Biochemist: The target is the addiction module toxin RelE from Candidatus Roizmanbacteria: MYSIYLYKSRTDRPIIEKFIDSMDKDMQVRVRNAMRLLQTYGLVLLHNDFVRKIHQHPDIYELRLKGSIHIRLLFFLYNHSSFVIVHGYIKKSQKLPRRDIDIALKRVREFE

The starting nanobody, numbered sequentially along its chain, is: EVQLVESGGGLVQTGGSLRLSCTASGSTISNLVLGWYRQVPGTQYELVAGILNSDITKYEDSVKGRFTISRDNAKNTLYLQMNSLKPEDTGMYYCAGFRLKTADGSWGQGTQVTVSS

In silico complex, binder last:
Amino acid sequence: MYSIYLYKSRTDRPIIEKFIDSMDKDMQVRVRNAMRLLQTYGLVLLHNDFVRKIHQHPDIYELRLKGSIHIRLLFFLYNHSSFVIVHGYIKKSQKLPRRDIDIALKRVREFE
Amino acid sequence: EVQLVESGGGLVQTGGSLRLSCTASGSTISNLVLGWYRQVPGTQYELVAGILNSDITKYEDSVKGRFTISRDNAKNTLYLQMNSLKPEDTGMYYCAGFRLKTADGSWGQGTQVTVSS
């Protein structure tokens, strides 16, 4: 099983926790269920519409939740055994999430 | 909404066996990611065994080789075969099912497993 970590800023701000806490209770439960599934199965989930690779070099993945709002959590694999969730956003359109990918890239590179 | 009902818990001696069942209603299990979880007092729910809708399985390290998860889609039922039971396997066992796309999930009420020395 994998470890799941939530990114904190250099000043120890719980950015991802605050994003999750801003949702209603139903969505918070579903996000926690999704993290549990990621912890259990890891990248085996890539062959489902649930997890998707969105960037290479470095590899960044997207955990996708459909519902009343569409949630995206961007994460990477650290040290072969840990997933670090580095960014979360609400998908409002079919447009490419360039800004969100750029935010995730900056945060992932802090671990290099 | 899927409803899940566990059965098959009970009291058993160390080295004994139990088979847990989880019967679903309100929806089929064929599209769910299913799992057995246990709670020991003072801890969070811990995965015991999971099975994807593709039948890929995962087990907690302490139960590998002793426990087997399986499902019968025709009976809409998930199973956990527990062999070579130990006192540390004692706990409340819950069946859970999750839809991958929404991560919407349902939990059963739990069934008690008690393993005596």

Structural biologist: All structures and binding effects here are computed and would need confirming by experiment.

Biochemist: The first mutant combines L52Y, K58T and G105Y. In CDR2, L52 contacts target Y41, and K58 target T40 and Y41. In CDR3, G105 grazes target N33. Does predicted binding drop?

Structural biologist: Yes, sharply. No reliable pose emerges, so I can't single out a cause. The starting design remains our baseline.

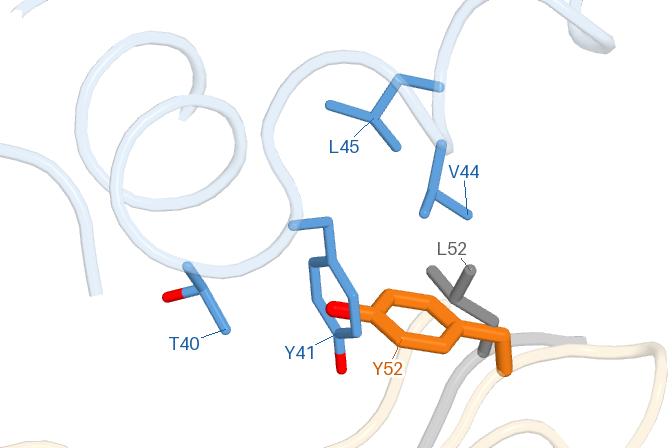
L52Y, overlaid on the earlier design's pose near target T40, Y41, V44 and L45, with the old side chain gray, the new one orange and target residues blue. Each close-up shows one of several predicted models, with close polar atoms joined by dashes; the description keeps to bonds found in a majority of the models.

Biochemist: Take V33N, F98S and K101Y. V33 in CDR1 contacts target L37 and Y41. In CDR3, F98 contacts target N33 and L37, while K101 meets target D49 and K66. Does this at least match the baseline?

Structural biologist: No, it is predicted to fall far short, with no dependable pose. Replacing hydrophobic side chains around target L37 with polar ones may contribute.

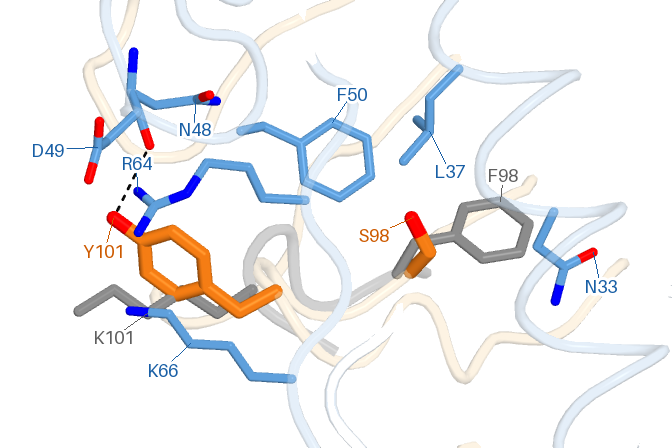
K101Y and F98S near target N33, L37, D49 and K66.

Biochemist: Do L34I, L52F and A103S strengthen binding? L34 in CDR1 grazes target Y41, which L52 also contacts. A103 in CDR3 sits against target R30 and A34, its backbone hydrogen-bonding to target N33.

Structural biologist: No, predicted binding weakens. I34 and S103 keep the old contacts, and F52 adds target V44 and L45. However, framework Y37 leaves target R36, and the I51 backbone loses its hydrogen bond to target Y41, perhaps outweighing those gains.

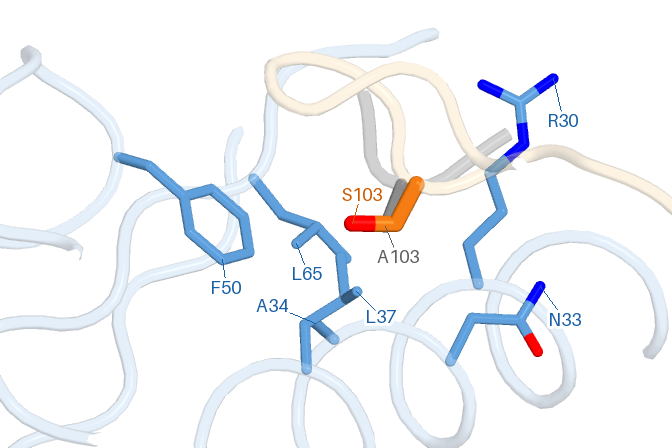
A103S near target R30, N33, A34 and L37.

Biochemist: Judge K58H with T102Y. K58 lies against target T40 and Y41, and T102 in CDR3 against target K66. Does binding drop?

Structural biologist: Yes, in the prediction it does. Both new rings keep the old partners, so the contacts don't explain the loss.

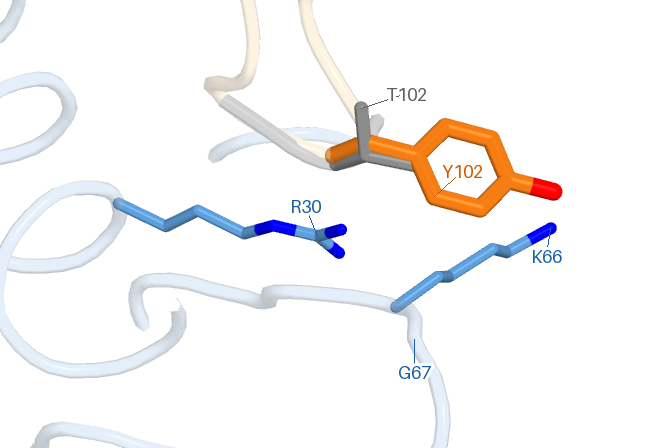
T102Y near target R30, K66 and G67.

Biochemist: Consider L100I and T102D. L100 in CDR3 contacts target N48 and F50, and T102 target K66. Is this as good as the baseline?

Structural biologist: Yes, it is predicted to roughly match it, so the baseline stays. I100 contacts target D49 and F50, while D102 trades target K66 for a salt bridge with target R30. Gains and losses may cancel.

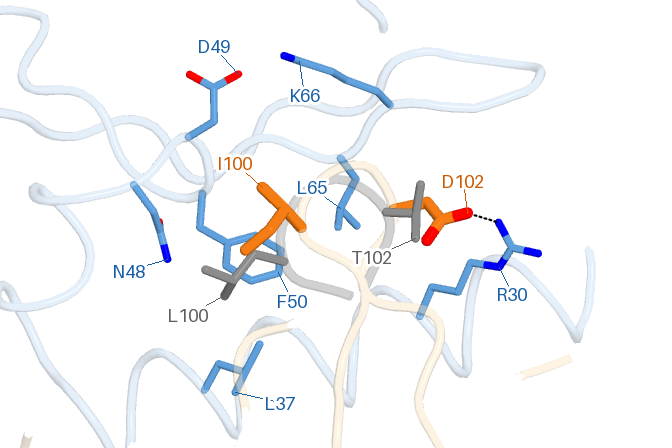
L100I and T102D near target R30, D49, F50 and K66.

Biochemist: Does T102Y alone, again replacing the threonine against target K66, strengthen binding?

Structural biologist: No, computed binding stays about the same, and we don't keep it. Y102 still contacts target K66, and its backbone hydrogen-bonds to target R30. This suggests K58H caused the earlier pair's loss, alone or in combination.

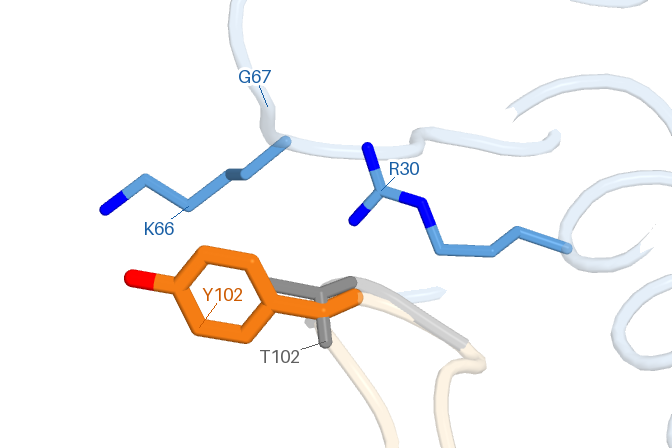
T102Y alongside target R30, K66 and G67.

Biochemist: Judge G50L. This CDR2 glycine only brushes target Y41. Does binding drop?

Structural biologist: Yes, the predicted drop is large, with no trustworthy pose. There is probably too little room for a leucine beside target Y41.

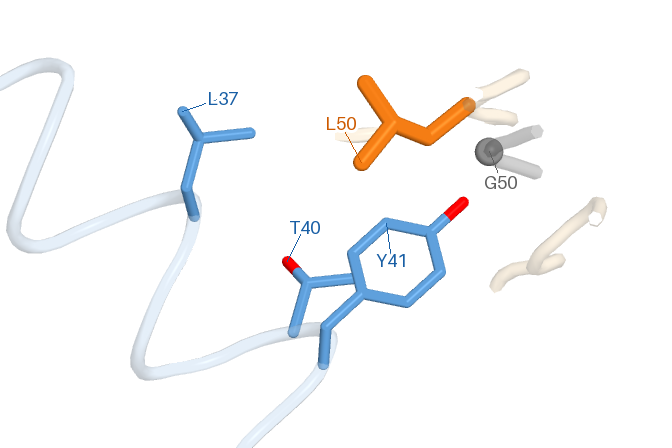
G50L near target L37, T40 and Y41.

Biochemist: Take I51L, F98Q and L100F. The I51 backbone in CDR2 hydrogen-bonds to target Y41, F98 contacts target N33 and L37, and L100 target N48 and F50. Does this keep up with the baseline?

Structural biologist: No, it is predicted to fall far below, without a convincing pose. Both mutants that make F98 polar fare badly, hinting that its ring matters, though neither isolates it.

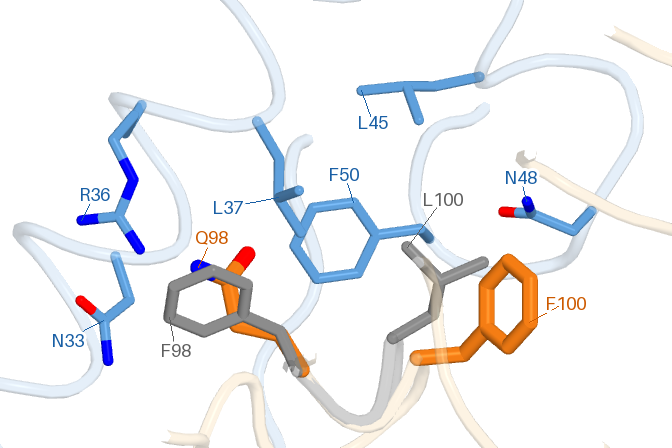
L100F and F98Q near target N33, L37, N48 and F50.

Biochemist: Do G50N, L100V and D104N strengthen binding? G50 brushes target Y41, L100 contacts target N48 and F50, and D104 in CDR3 lies near the like-charged target D26.

Structural biologist: No, modelled binding is much weaker and the pose is uncertain. Crowding at binder position 50 is plausible again, but the other mutations could contribute.

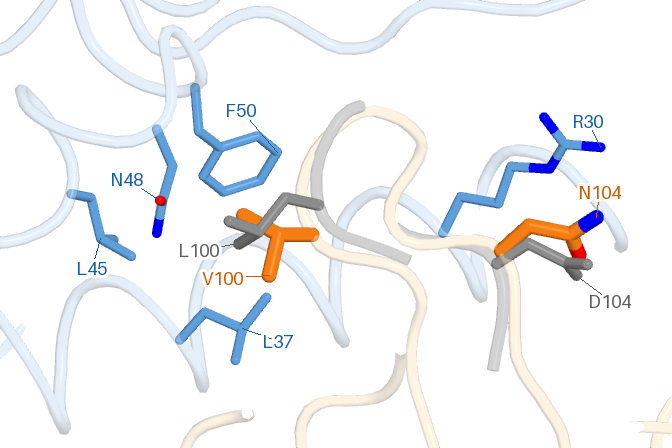
L100V and D104N near target R30, L37, N48 and F50.

Biochemist: Judge T102V, which swaps a hydroxyl for a methyl in the residue against target K66. Does binding drop?

Structural biologist: Yes, it is predicted to drop. V102 only grazes target R30, L65 and K66. Threonine, tyrosine and aspartate all offer a polar group, which may suit these basic surroundings better.

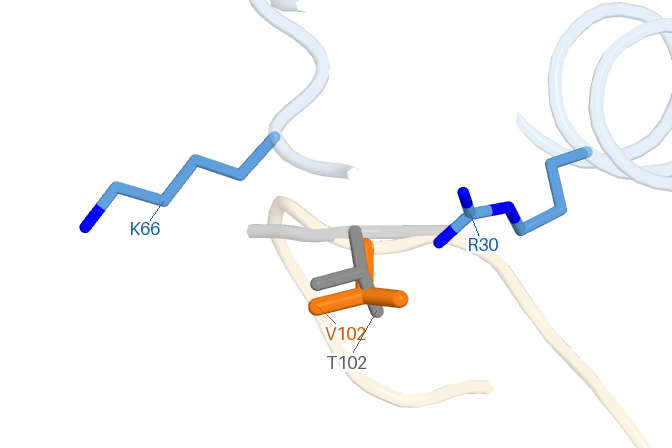
T102V near target R30 and K66.

Biochemist: Consider G50S and L100M, where G50 brushes target Y41 and L100 contacts target N48 and F50. Does this reach the baseline?

Structural biologist: No, the prediction falls short. S50 rests against target Y41 and hydrogen-bonds to it, while M100 keeps target N48 but loses target F50. Either that loss or the added bulk at binder position 50 could be responsible.

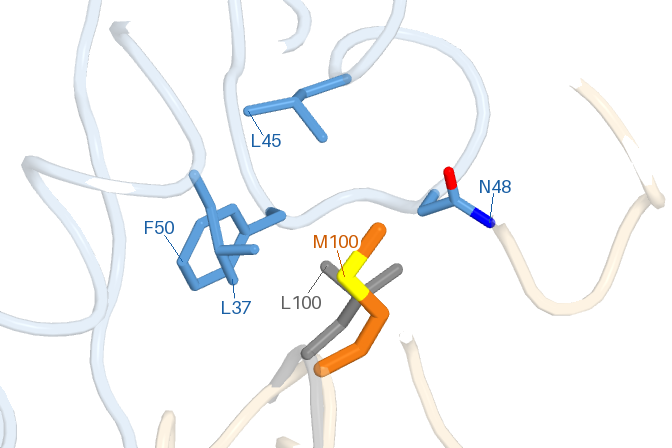
L100M near target L37, L45, N48 and F50.

Biochemist: Do A103W and G105H strengthen binding? A103 sits against target R30 and A34 and bonds to target N33, which G105 grazes.

Structural biologist: No, predicted binding is far weaker. W103 adds target F50 and L65, and H105 skims target N33 and R36. But K101 loses its backbone hydrogen bond with target K66, and other contacts shift, suggesting that the bulk displaces CDR3.

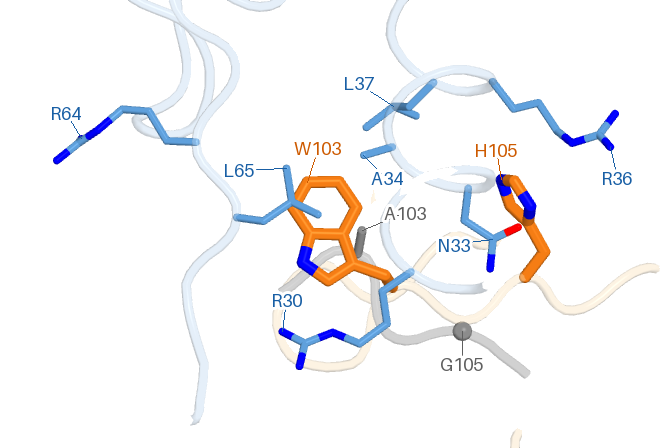
A103W and G105H near target R30, N33, A34, R36 and L65.

Biochemist: Judge K101D. K101 contacts target D49 and forms a backbone-to-backbone hydrogen bond with target K66, whose positive charge lies close to its own. Does binding drop?

Structural biologist: No, predicted binding climbs, and this becomes the baseline. D101 gives up target D49 but keeps the backbone bond, and A103 gains target F50. Removing the repulsion between lysines is the likely benefit.

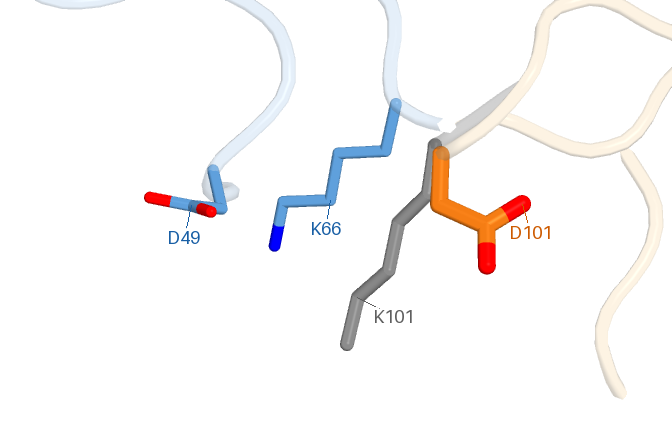
K101D near target D49 and K66.

Biochemist: Take D55G and G105A. D55 in CDR2 has no lasting target contact, and G105 grazes target N33. Does this measure up to the new baseline?

Structural biologist: Yes, it is predicted to surpass it, so both mutations carry forward. G55 likewise makes no lasting contact, and A105 still grazes target N33. F98 gains target R36 as framework W107 loses it. The contacts explain little; altered loop flexibility is one possibility.

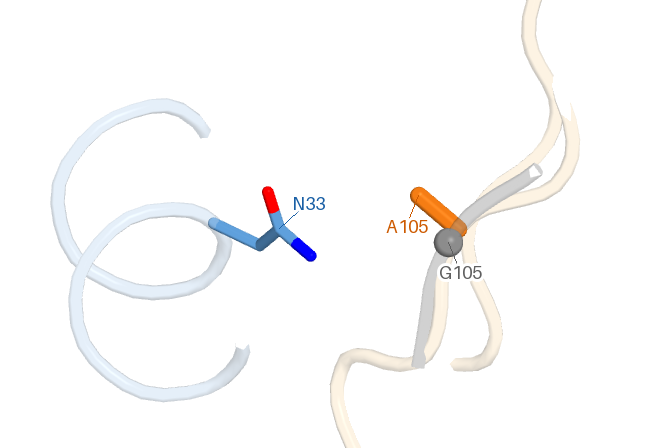
G105A near target N33.

Biochemist: Do A103I and A105D strengthen binding? A103 contacts target R30 and A34 and bonds to target N33, which A105 brushes.

Structural biologist: No, computed binding gets much weaker. I103 keeps the bond and contacts target N33, A34 and F50, but loses target R30. D105 only skims target N33 and R36. V33 also leaves target L37, and Y37 leaves target R36, so the larger side chains may shift the whole binder.

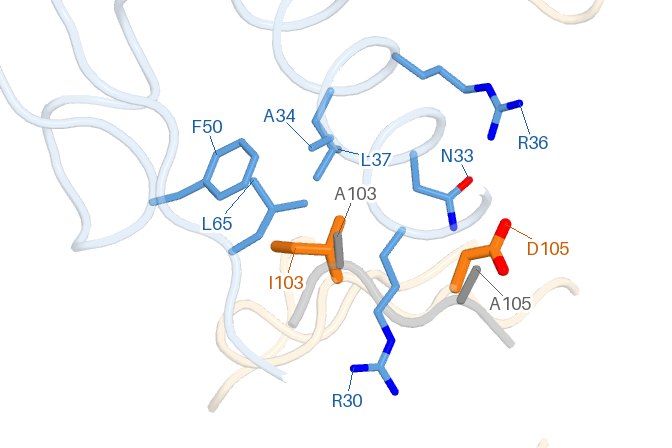
A103I and A105D near target R30, N33, A34, R36 and F50.

Biochemist: Judge I56T, K58T and L100W. I56 in CDR2 contacts target V44, K58 target T40 and Y41, and L100 target N48 and F50. Does binding drop?

Structural biologist: No, it is predicted to climb, and we keep all three. T56 contacts target H47, T58 rests on target Y41 and V44, and W100 only skims target N48, D49 and F50. Y37 now hydrogen-bonds to target T40, and the L34 backbone to target Y41. Better seating on this helical patch may explain the gain, but no mutation is isolated, and K58T also appeared in the poorly faring first mutant.

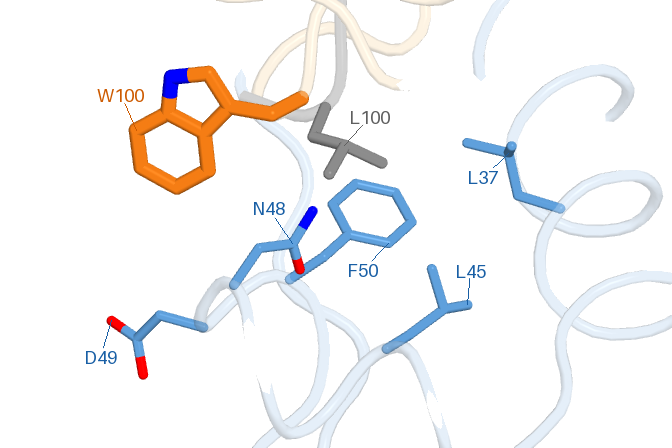
L100W near target L45, N48, D49 and F50.

Biochemist: Which design is best overall?

Structural biologist: That last one, with D55G, I56T, K58T, L100W, K101D and G105A. It is predicted to bind far better than the start, with a confidently modelled interface: EVQLVESGGGLVQTGGSLRLSCTASGSTISNLVLGWYRQVPGTQYELVAGILNSGTTTYEDSVKGRFTISRDNAKNTLYLQMNSLKPEDTGMYYCAGFRWDTADASWGQGTQVTVSS

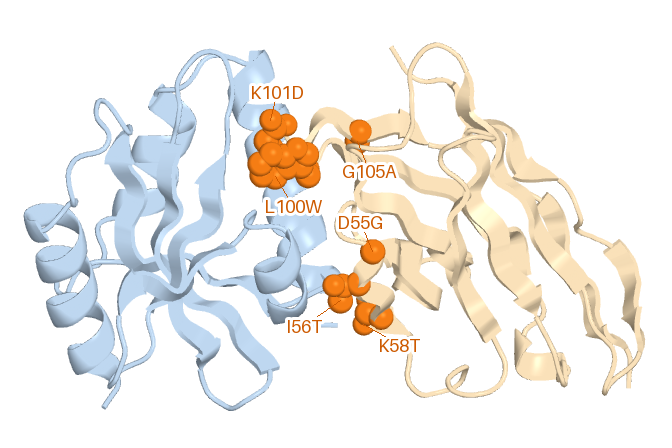
The final complex, with the target pale blue, the binder pale orange and side chains that differ from the start as orange spheres.

Biochemist: What does this target want from a binder?

Structural biologist: The predictions favor a largely hydrophobic surface around target Y41, supplied by binder V33, L47, L52 and T58, with F98 covering target N33, R36 and L37. Polar groups border it: binder Y37 hydrogen-bonds to target T40, N53 to target N48, and S54 to the backbone of target H47.

At the basic patch, they favor acidic side chains. In the final model, binder D101 forms a salt bridge with target K66, and D104 with target R30. Backbone hydrogen bonds from D101 to target K66 and from A103 to target N33 also hold CDR3.

They favor glycine at binder position 50, a polar group at 102, and alanine at 103 and 105. Avoid leucine at 50, valine at 102 and lysine at 101. On less direct evidence, also avoid polar replacements for F98 and bulk at 103 and 105, even when that bulk adds contacts.